The binder covers a largely helical surface of the DNA damage-inducible protein DinB from Portibacter, where aromatic side chains lie beside a group of histidines and are bordered by charged residues.

Target sequence: MKYHFKPNDDEYPVFYKGYIDTLEDKDLLPTLRNEKKYALDLFKKIPLEKANYQYQEGKWSVKQVLLHIIDTEMVFSYRALAISRGETQELPGFDQDEYMAEVNVDETTLSELIQCFDHLRSANIILFSMLRKQDLDKIGVASGYSVSARTLGYFISGHCKYHVNILKDRYGV

The starting design is a 63-residue minibinder with three helices: SEVKEILEKYYLILRAIQLSKNYSSEEKLAIEEEKKKELLAIGAIEDEYDFPDFLFKYFLFRK

The two are predicted to dock like this:
Amino acid sequence: MKYHFKPNDDEYPVFYKGYIDTLEDKDLLPTLRNEKKYALDLFKKIPLEKANYQYQEGKWSVKQVLLHIIDTEMVFSYRALAISRGETQELPGFDQDEYMAEVNVDETTLSELIQCFDHLRSANIILFSMLRKQDLDKIGVASGYSVSARTLGYFISGHCKYHVNILKDRYGV
Amino acid sequence: SEVKEILEKYYLILRAIQLSKNYSSEEKLAIEEEKKKELLAIGAIEDEYDFPDFLFKYFLFRK
Repeated sequence: MKYHFKPNDDEYPVFYKGYIDTLEDKDLLPTLRNEKKYALDLFKKIPLEKANYQYQEGKWSVKQVLLHIIDTEMVFSYRALAISRGETQELPGFDQDEYMAEVNVDETTLSELIQCFDHLRSANIILFSMLRKQDLDKIGVASGYSVSARTLGYFISGHCKYHVNILKDRYGV
Repeated sequence: SEVKEILEKYYLILRAIQLSKNYSSEEKLAIEEEKKKELLAIGAIEDEYDFPDFLFKYFLFRK
């Protein structure tokens, strides 16, 4: 018997296969937990003086990157919830630049954003743990493309890992 | 802007490839790599780290 929970290629736009493949070959819940730890280990080491740092003019600050990780996890987790519960209506997208333009992160501390991420991921791990295999197998439509509830759980981790690596490699944190 | 128009054009190309039944997954990924290299060469994306953001924005986040 085997528990291979990584999505099949037909469960998501194939252009994301490289991002799924950067994750360890593990089940959904271990992946969410491992990538939570990976992200938190980096976030907790961010120097306070870098909270508003931008590595290049026009790029997001460190706090804005953390907020984008949080925003995207909320969107992907809602999509996974809806699809896993049989939603067939096309789910809306969002414009990440428009969303960031409508928020001022100056009044939120780096510590508060890290805590928000930690709590959000912990809640999502519990919510995904409630899903059966048949729930994870369900296909819905988001932003015009077919995607499984399983894939959205992996996308949470893949998107987070991408931005954590950007923070490490570009922001020097 | 001119960059935004270029990115939209490339999105439409990649969307057509993704939805096509005439390409295997391997062929689609090869075309994706080709289009990434084209976007880099014309300066529409500044480096390869910008390509994943383009994919997220246009395929998964798009309204």

All structures and binding effects described here come from computation rather than measurement. Each round mutates the reference, the best design so far, and is judged against it. The starting design is the first reference.

What does K63I do at the tip of the binder's tail?

Predicted affinity falls sharply. The binder's Lys63 rests against target Phe94 and forms a salt bridge with target Glu98. Isoleucine cannot keep that charge pairing, which may explain the loss, although the variant has no reliably modelled pose. Lys63 stays.

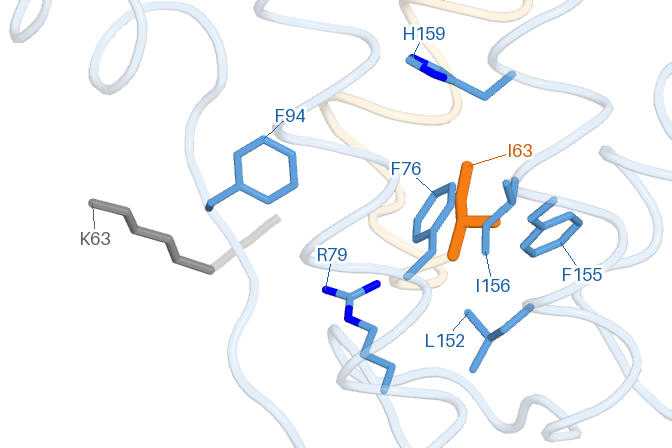
K63I, overlaid on the reference pose near target Phe76, Arg79 and Phe94, with the old side chain gray, the new one orange and target residues blue. Here and below, any dashes link polar atoms that lie close in one sampled model; the text counts only contacts that most of the models share.

How does D47Q fare in the loop before helix 3?

The variant is expected to be a much weaker binder and is dropped. Binder Asp47 pairs with target Arg170, and neutral glutamine gives up that attraction. This is at most a possible cause, since the new contacts are uncertain.

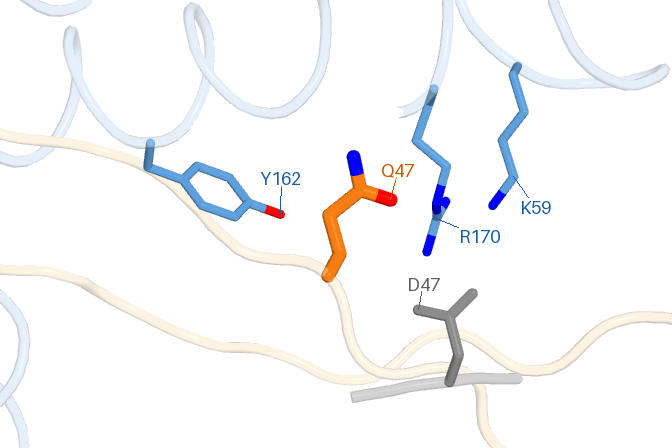
D47Q, overlaid on the reference pose with target Lys59, Tyr162 and Arg170.

What follows from D50G, early in helix 3?

Predicted affinity decreases, so Asp50 is kept. This binder residue only grazes target Lys59, and the variant cannot be placed with confidence, so contacts explain little. Flexible glycine may destabilize the helix.

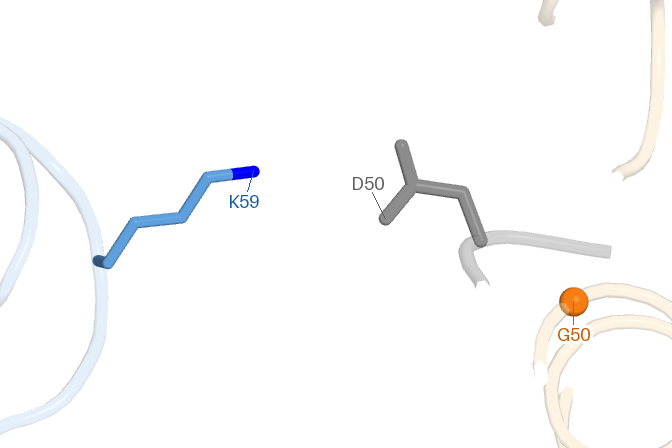
D50G beside target Lys59.

What happens with Y49E/F61L, in helix 3 and the tail?

The pair is predicted to be harmless, with about the same affinity, and the reference stands. Binder Glu49 trades tyrosine's packing on target Ile166 and Arg170 for a salt bridge to Arg170, but sits near the like charge of target Asp169. Binder Asp50 also replaces Asp47 as a partner of that arginine. Binder Leu61 gives up phenylalanine's pocket of target His68, Thr72, Phe76, Phe94 and Gln96, instead touching target Asp95 and bonding through its backbone to target Ser143. Gains and losses may cancel.

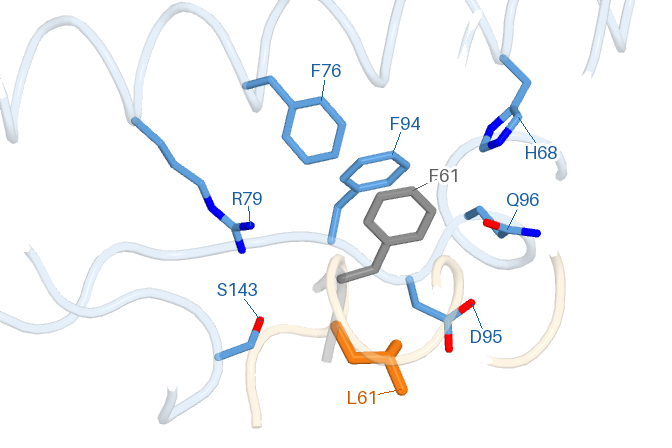
F61L among target His68, Phe76, Phe94, Asp95 and Ser143.

And E32K/D47E, in helix 2 and the following loop?

This design is predicted to bind far more weakly and is set aside. In the reference, binder Glu32 lies against target Phe15 while binder Asp47 pairs with target Arg170. One mutation reverses a charge and the other lengthens an acid. No dependable pose emerges, and this round cannot separate their effects.

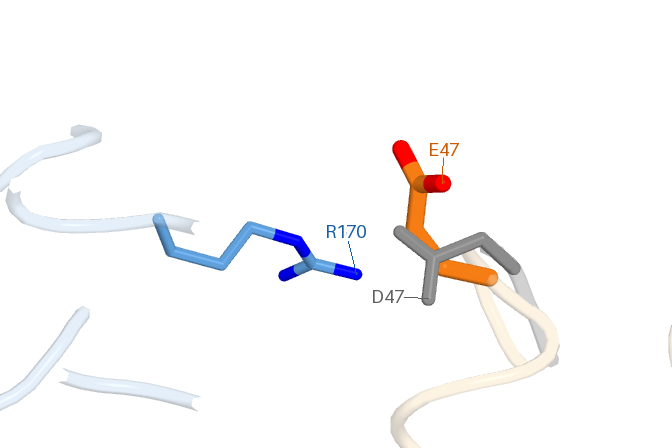
D47E, superimposed on the reference pose beside target Arg170.

How does the design respond to S25Y/E32L, both in helix 2?

Predicted affinity falls, and neither mutation is retained. Binder Ser25 just brushes target Asp9 and Val14, so tyrosine might be too bulky there, while leucine removes a polar group beside target Phe15. With the bound arrangement unresolved, either could be responsible.

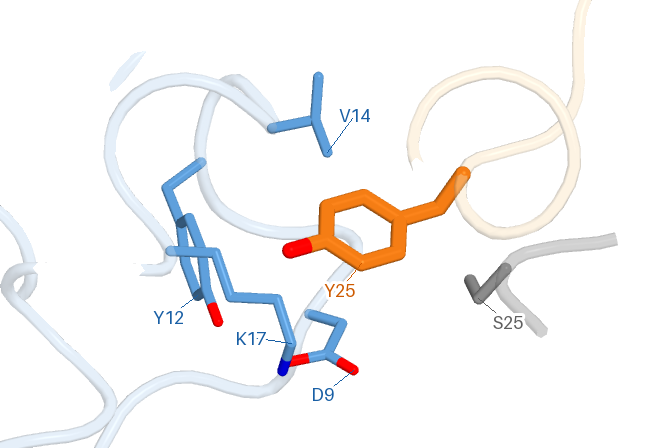
S25Y near target Asp9, Tyr12, Val14 and Lys17.

What is the effect of L55N in the middle of helix 3?

It is predicted to be very harmful, so leucine remains. Binder Leu55 nestles among target Phe15, Tyr16 and Tyr19. Asparagine's placement is uncertain, but a small polar amide is probably a poor substitute for hydrocarbon against these rings.

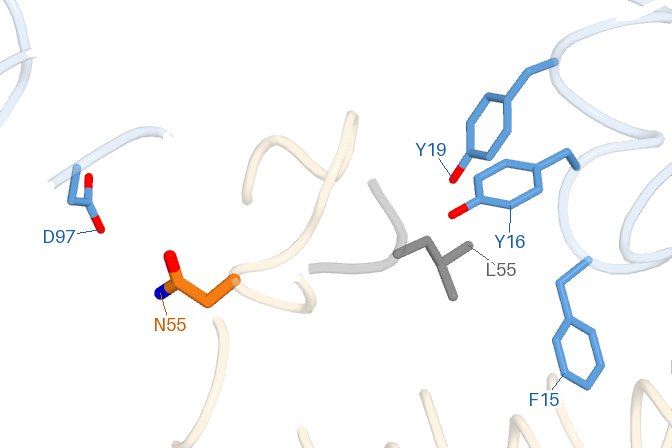
L55N, laid onto the reference pose with target Phe15, Tyr16 and Tyr19.

Where does F59M/L60D, at the end of helix 3, lead?

Predicted affinity decreases steeply, and the pair is discarded. Binder Phe59 contacts target Phe15, Tyr16 and Tyr145, and binder Leu60 contacts target Tyr16, Phe76 and Phe155. Burying aspartate among aromatics is probably costly, but the lost phenyl ring could also matter, and there is no trustworthy pose to consult.

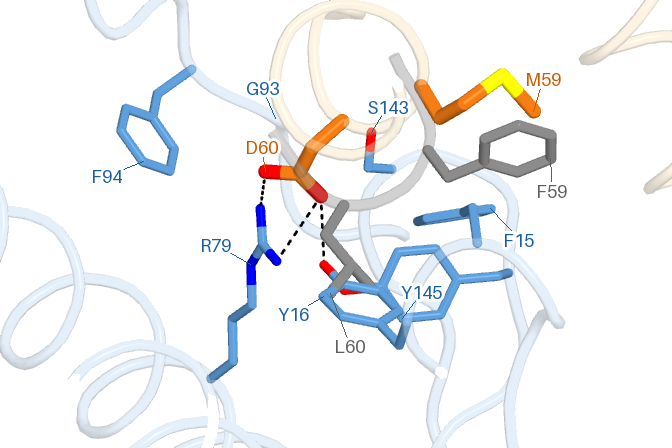
F59M/L60D with target Phe15, Tyr16, Arg79 and Tyr145.

What about K28R/Y49W, in helices 2 and 3?

A weaker binder is expected, leaving the reference unchanged. Binder Lys28 leans on target Val14, and binder Tyr49 on target Ile166 and Arg170. Both replacements are chemically similar but larger, so crowding is possible at either site, though their contacts cannot be assigned.

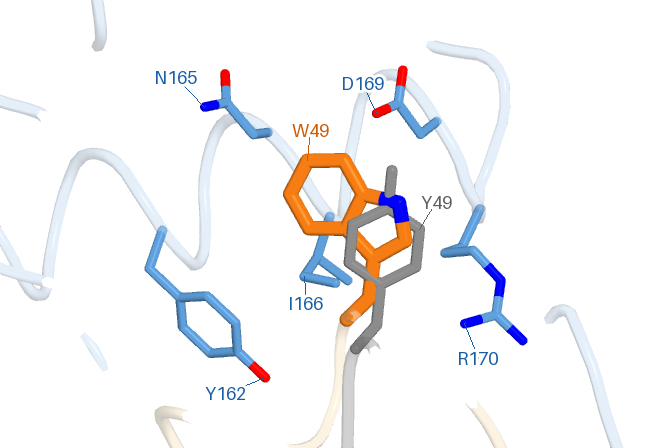
Y49W near target Tyr162, Ile166, Asp169 and Arg170.

What does Q18K do in helix 1?

The variant is predicted to bind much more weakly and goes no further. Binder Gln18 fits against target Pro13, Phe15 and Tyr145 and hydrogen-bonds to the backbone of target Val14. The new pose is unreliable, but a charged amine may suit this mostly nonpolar spot less than a neutral amide.

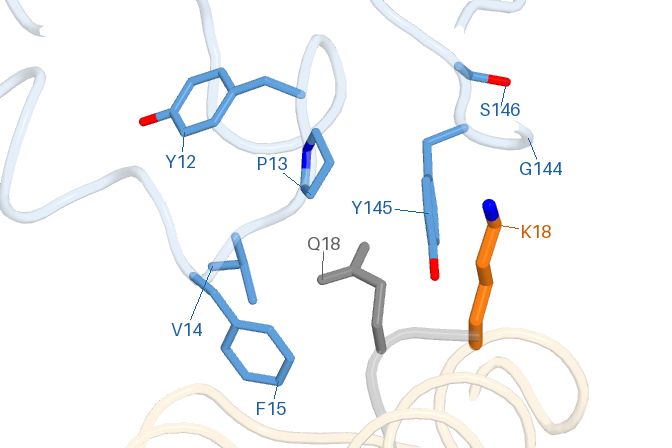
Q18K, overlaid on the reference pose with target Pro13, Val14, Phe15 and Tyr145.

How does L55G/F61Y, in helix 3 and the tail, compare?

Predicted affinity falls a long way, and neither mutation is kept. Glycine strips away binder Leu55's aromatic contacts, while tyrosine adds a hydroxyl to a ring enclosed by target His68, Phe76 and their neighbors. The earlier L55N result makes position 55 a suspect, but the uncertain complex cannot settle the matter.

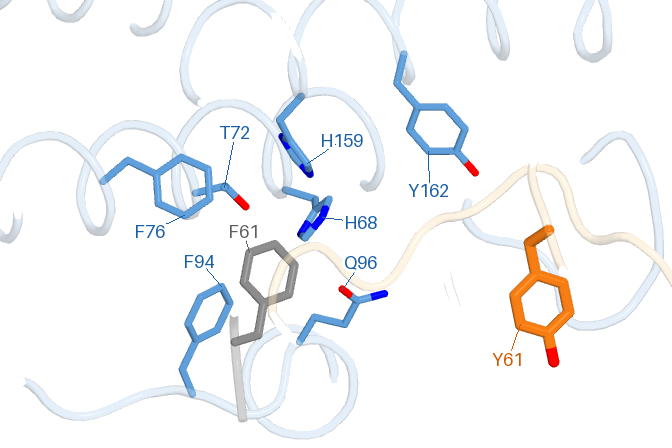
F61Y, laid onto the reference pose among target His68, Thr72, Phe76 and Phe94.

What does D47E do by itself?

This loop mutation is predicted to be strongly harmful, and Asp47 stays. Glutamate keeps the charge that pairs with target Arg170, yet yields no convincing pose. Glutamate and glutamine are both one carbon longer than aspartate, which suggests that length or loop geometry matters. D47E could also account for the E32K/D47E result.

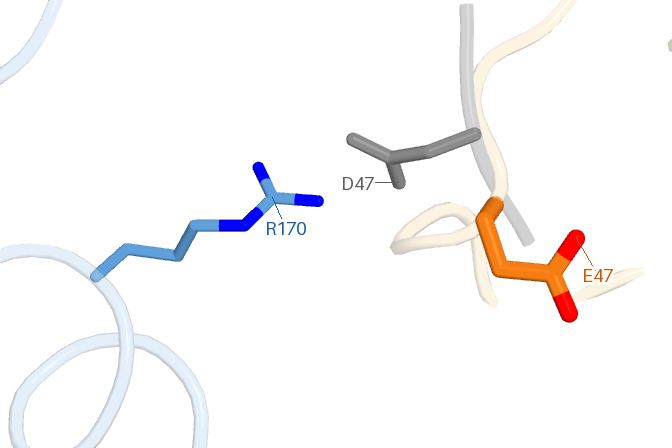
D47E alone, superimposed on the reference pose beside target Arg170.

What comes of F61Y/R62K in the tail?

The design is predicted to bind more weakly and is not adopted. Binder Arg62 bonds to target Ser143 through its backbone, which lysine could do too. The added hydroxyl at binder position 61 may therefore be the difficulty, but the pose is doubtful and F61Y has not been isolated.

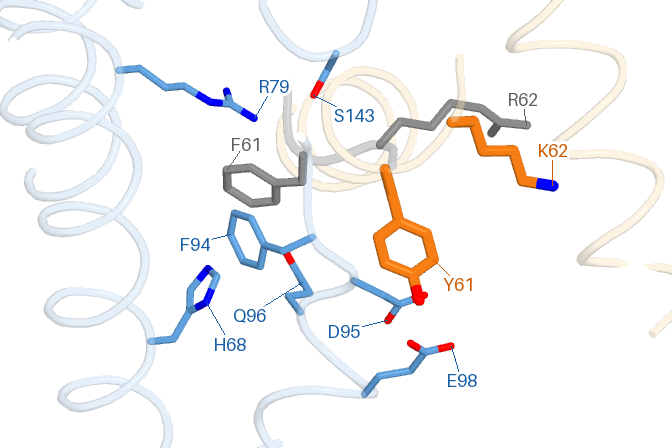
F61Y/R62K, overlaid on the reference pose with target His68, Phe94, Gln96 and Ser143.

How does E32Q fare in helix 2?

Predicted affinity rises, and this becomes the reference. Binder Gln32 still lies against target Phe15 and now hydrogen-bonds to its backbone. An amide can donate a hydrogen bond where a carboxylate cannot, which plausibly explains the gain. Elsewhere, binder Asp50 gains a salt bridge to target Arg170, and binder Leu55 loses contact with target Phe15.

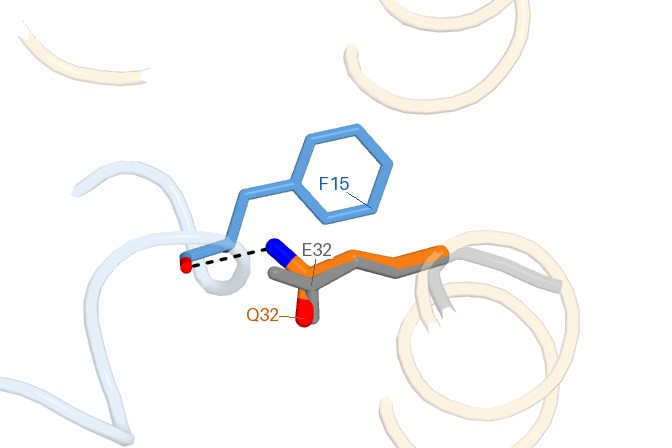
E32Q beside target Phe15.

What happens with F56E/L60I in helix 3?

The variant is predicted to bind more tightly, and both mutations join E32Q in the reference. Binder Phe56 packs against target Tyr16, Tyr19 and His159, whereas Glu56 hydrogen-bonds to target Tyr19, His68, Gln96, His159 and His163. A carboxylate may satisfy polar groups that a phenyl ring merely covers. Binder Ile60 keeps leucine's packing on target Tyr16 and Phe76 and exchanges Phe155 for Phe15 and Tyr19. Binder Leu55 returns to target Phe15 as binder Leu14 and Ile17 leave it and Gln32 loses its hydrogen bond. Neither mutation can be credited alone.

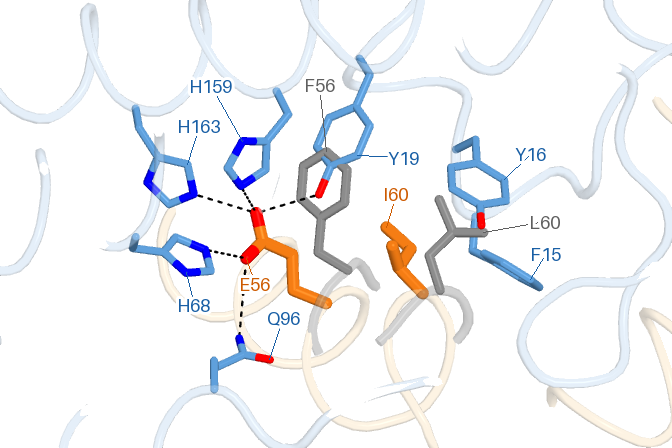
F56E/L60I among target Phe15, Tyr16, Tyr19, His68, His159 and His163.

And P52M/D53E, in the same helix?

Predicted affinity increases greatly, and both are carried forward. Binder Pro52 touches target Tyr162, while Met52 reaches target Tyr19 as well. Binder Asp53 hardly meets the target, but the longer Glu53 forms a salt bridge with target Lys59, taking over from binder Asp50. Added reach may help at both positions, and removing proline may steady the helix, though the contributions are not separated. Binder Gln32 now bonds to the backbone of target Val14, while binder Glu56 loses its bonds to target His68 and His159.

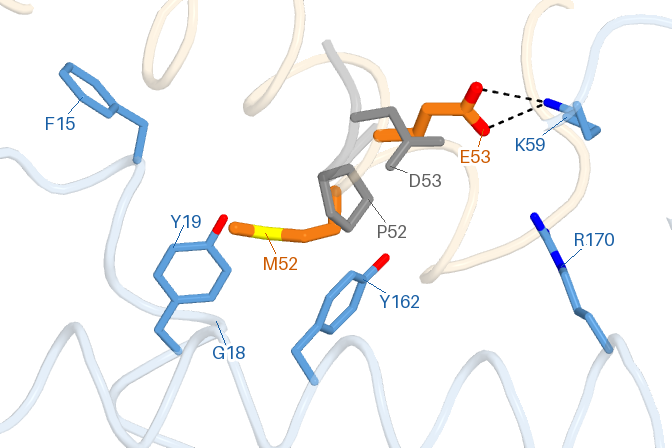
P52M/D53E with target Tyr19, Lys59 and Tyr162.

The best design overall carries E32Q/P52M/D53E/F56E/L60I. Its interface is confidently modelled, and it is expected to be a far stronger binder than the start.

Final sequence: SEVKEILEKYYLILRAIQLSKNYSSEEKLAIQEEKKKELLAIGAIEDEYDFMEFLEKYFIFRK

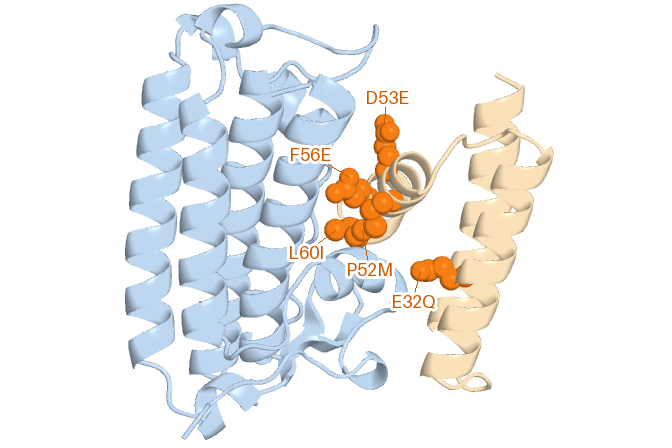
The whole final complex, with the target pale blue, the binder pale orange and side chains that differ from the start as orange spheres.

What does this target want from a binder?

The predictions favor an interface carried by helix 3 and the tail. Hydrophobic side chains at binder positions 52, 55, 59 and 60 cover target Phe15, Tyr16, Tyr19 and Tyr162. Binder Phe61 fills the pocket by target Phe76 and Phe94, although leucine is tolerated alongside Y49E. Acids supply the polar contacts: binder Glu56 meets target Tyr19 and His163, binder Glu53 meets target Lys59, and binder Asp47 and Asp50 meet target Arg170. Neutral glutamines at binder positions 18 and 32 suit the edge around target Val14 and Phe15.

The predictions argue against lengthening binder Asp47, even with its charge intact, and against glycine at 50, asparagine at 55, lysine at 18 or isoleucine at 63. Aspartate at 60 and tyrosine at 61 also look unfavorable, though that evidence comes only from paired mutations.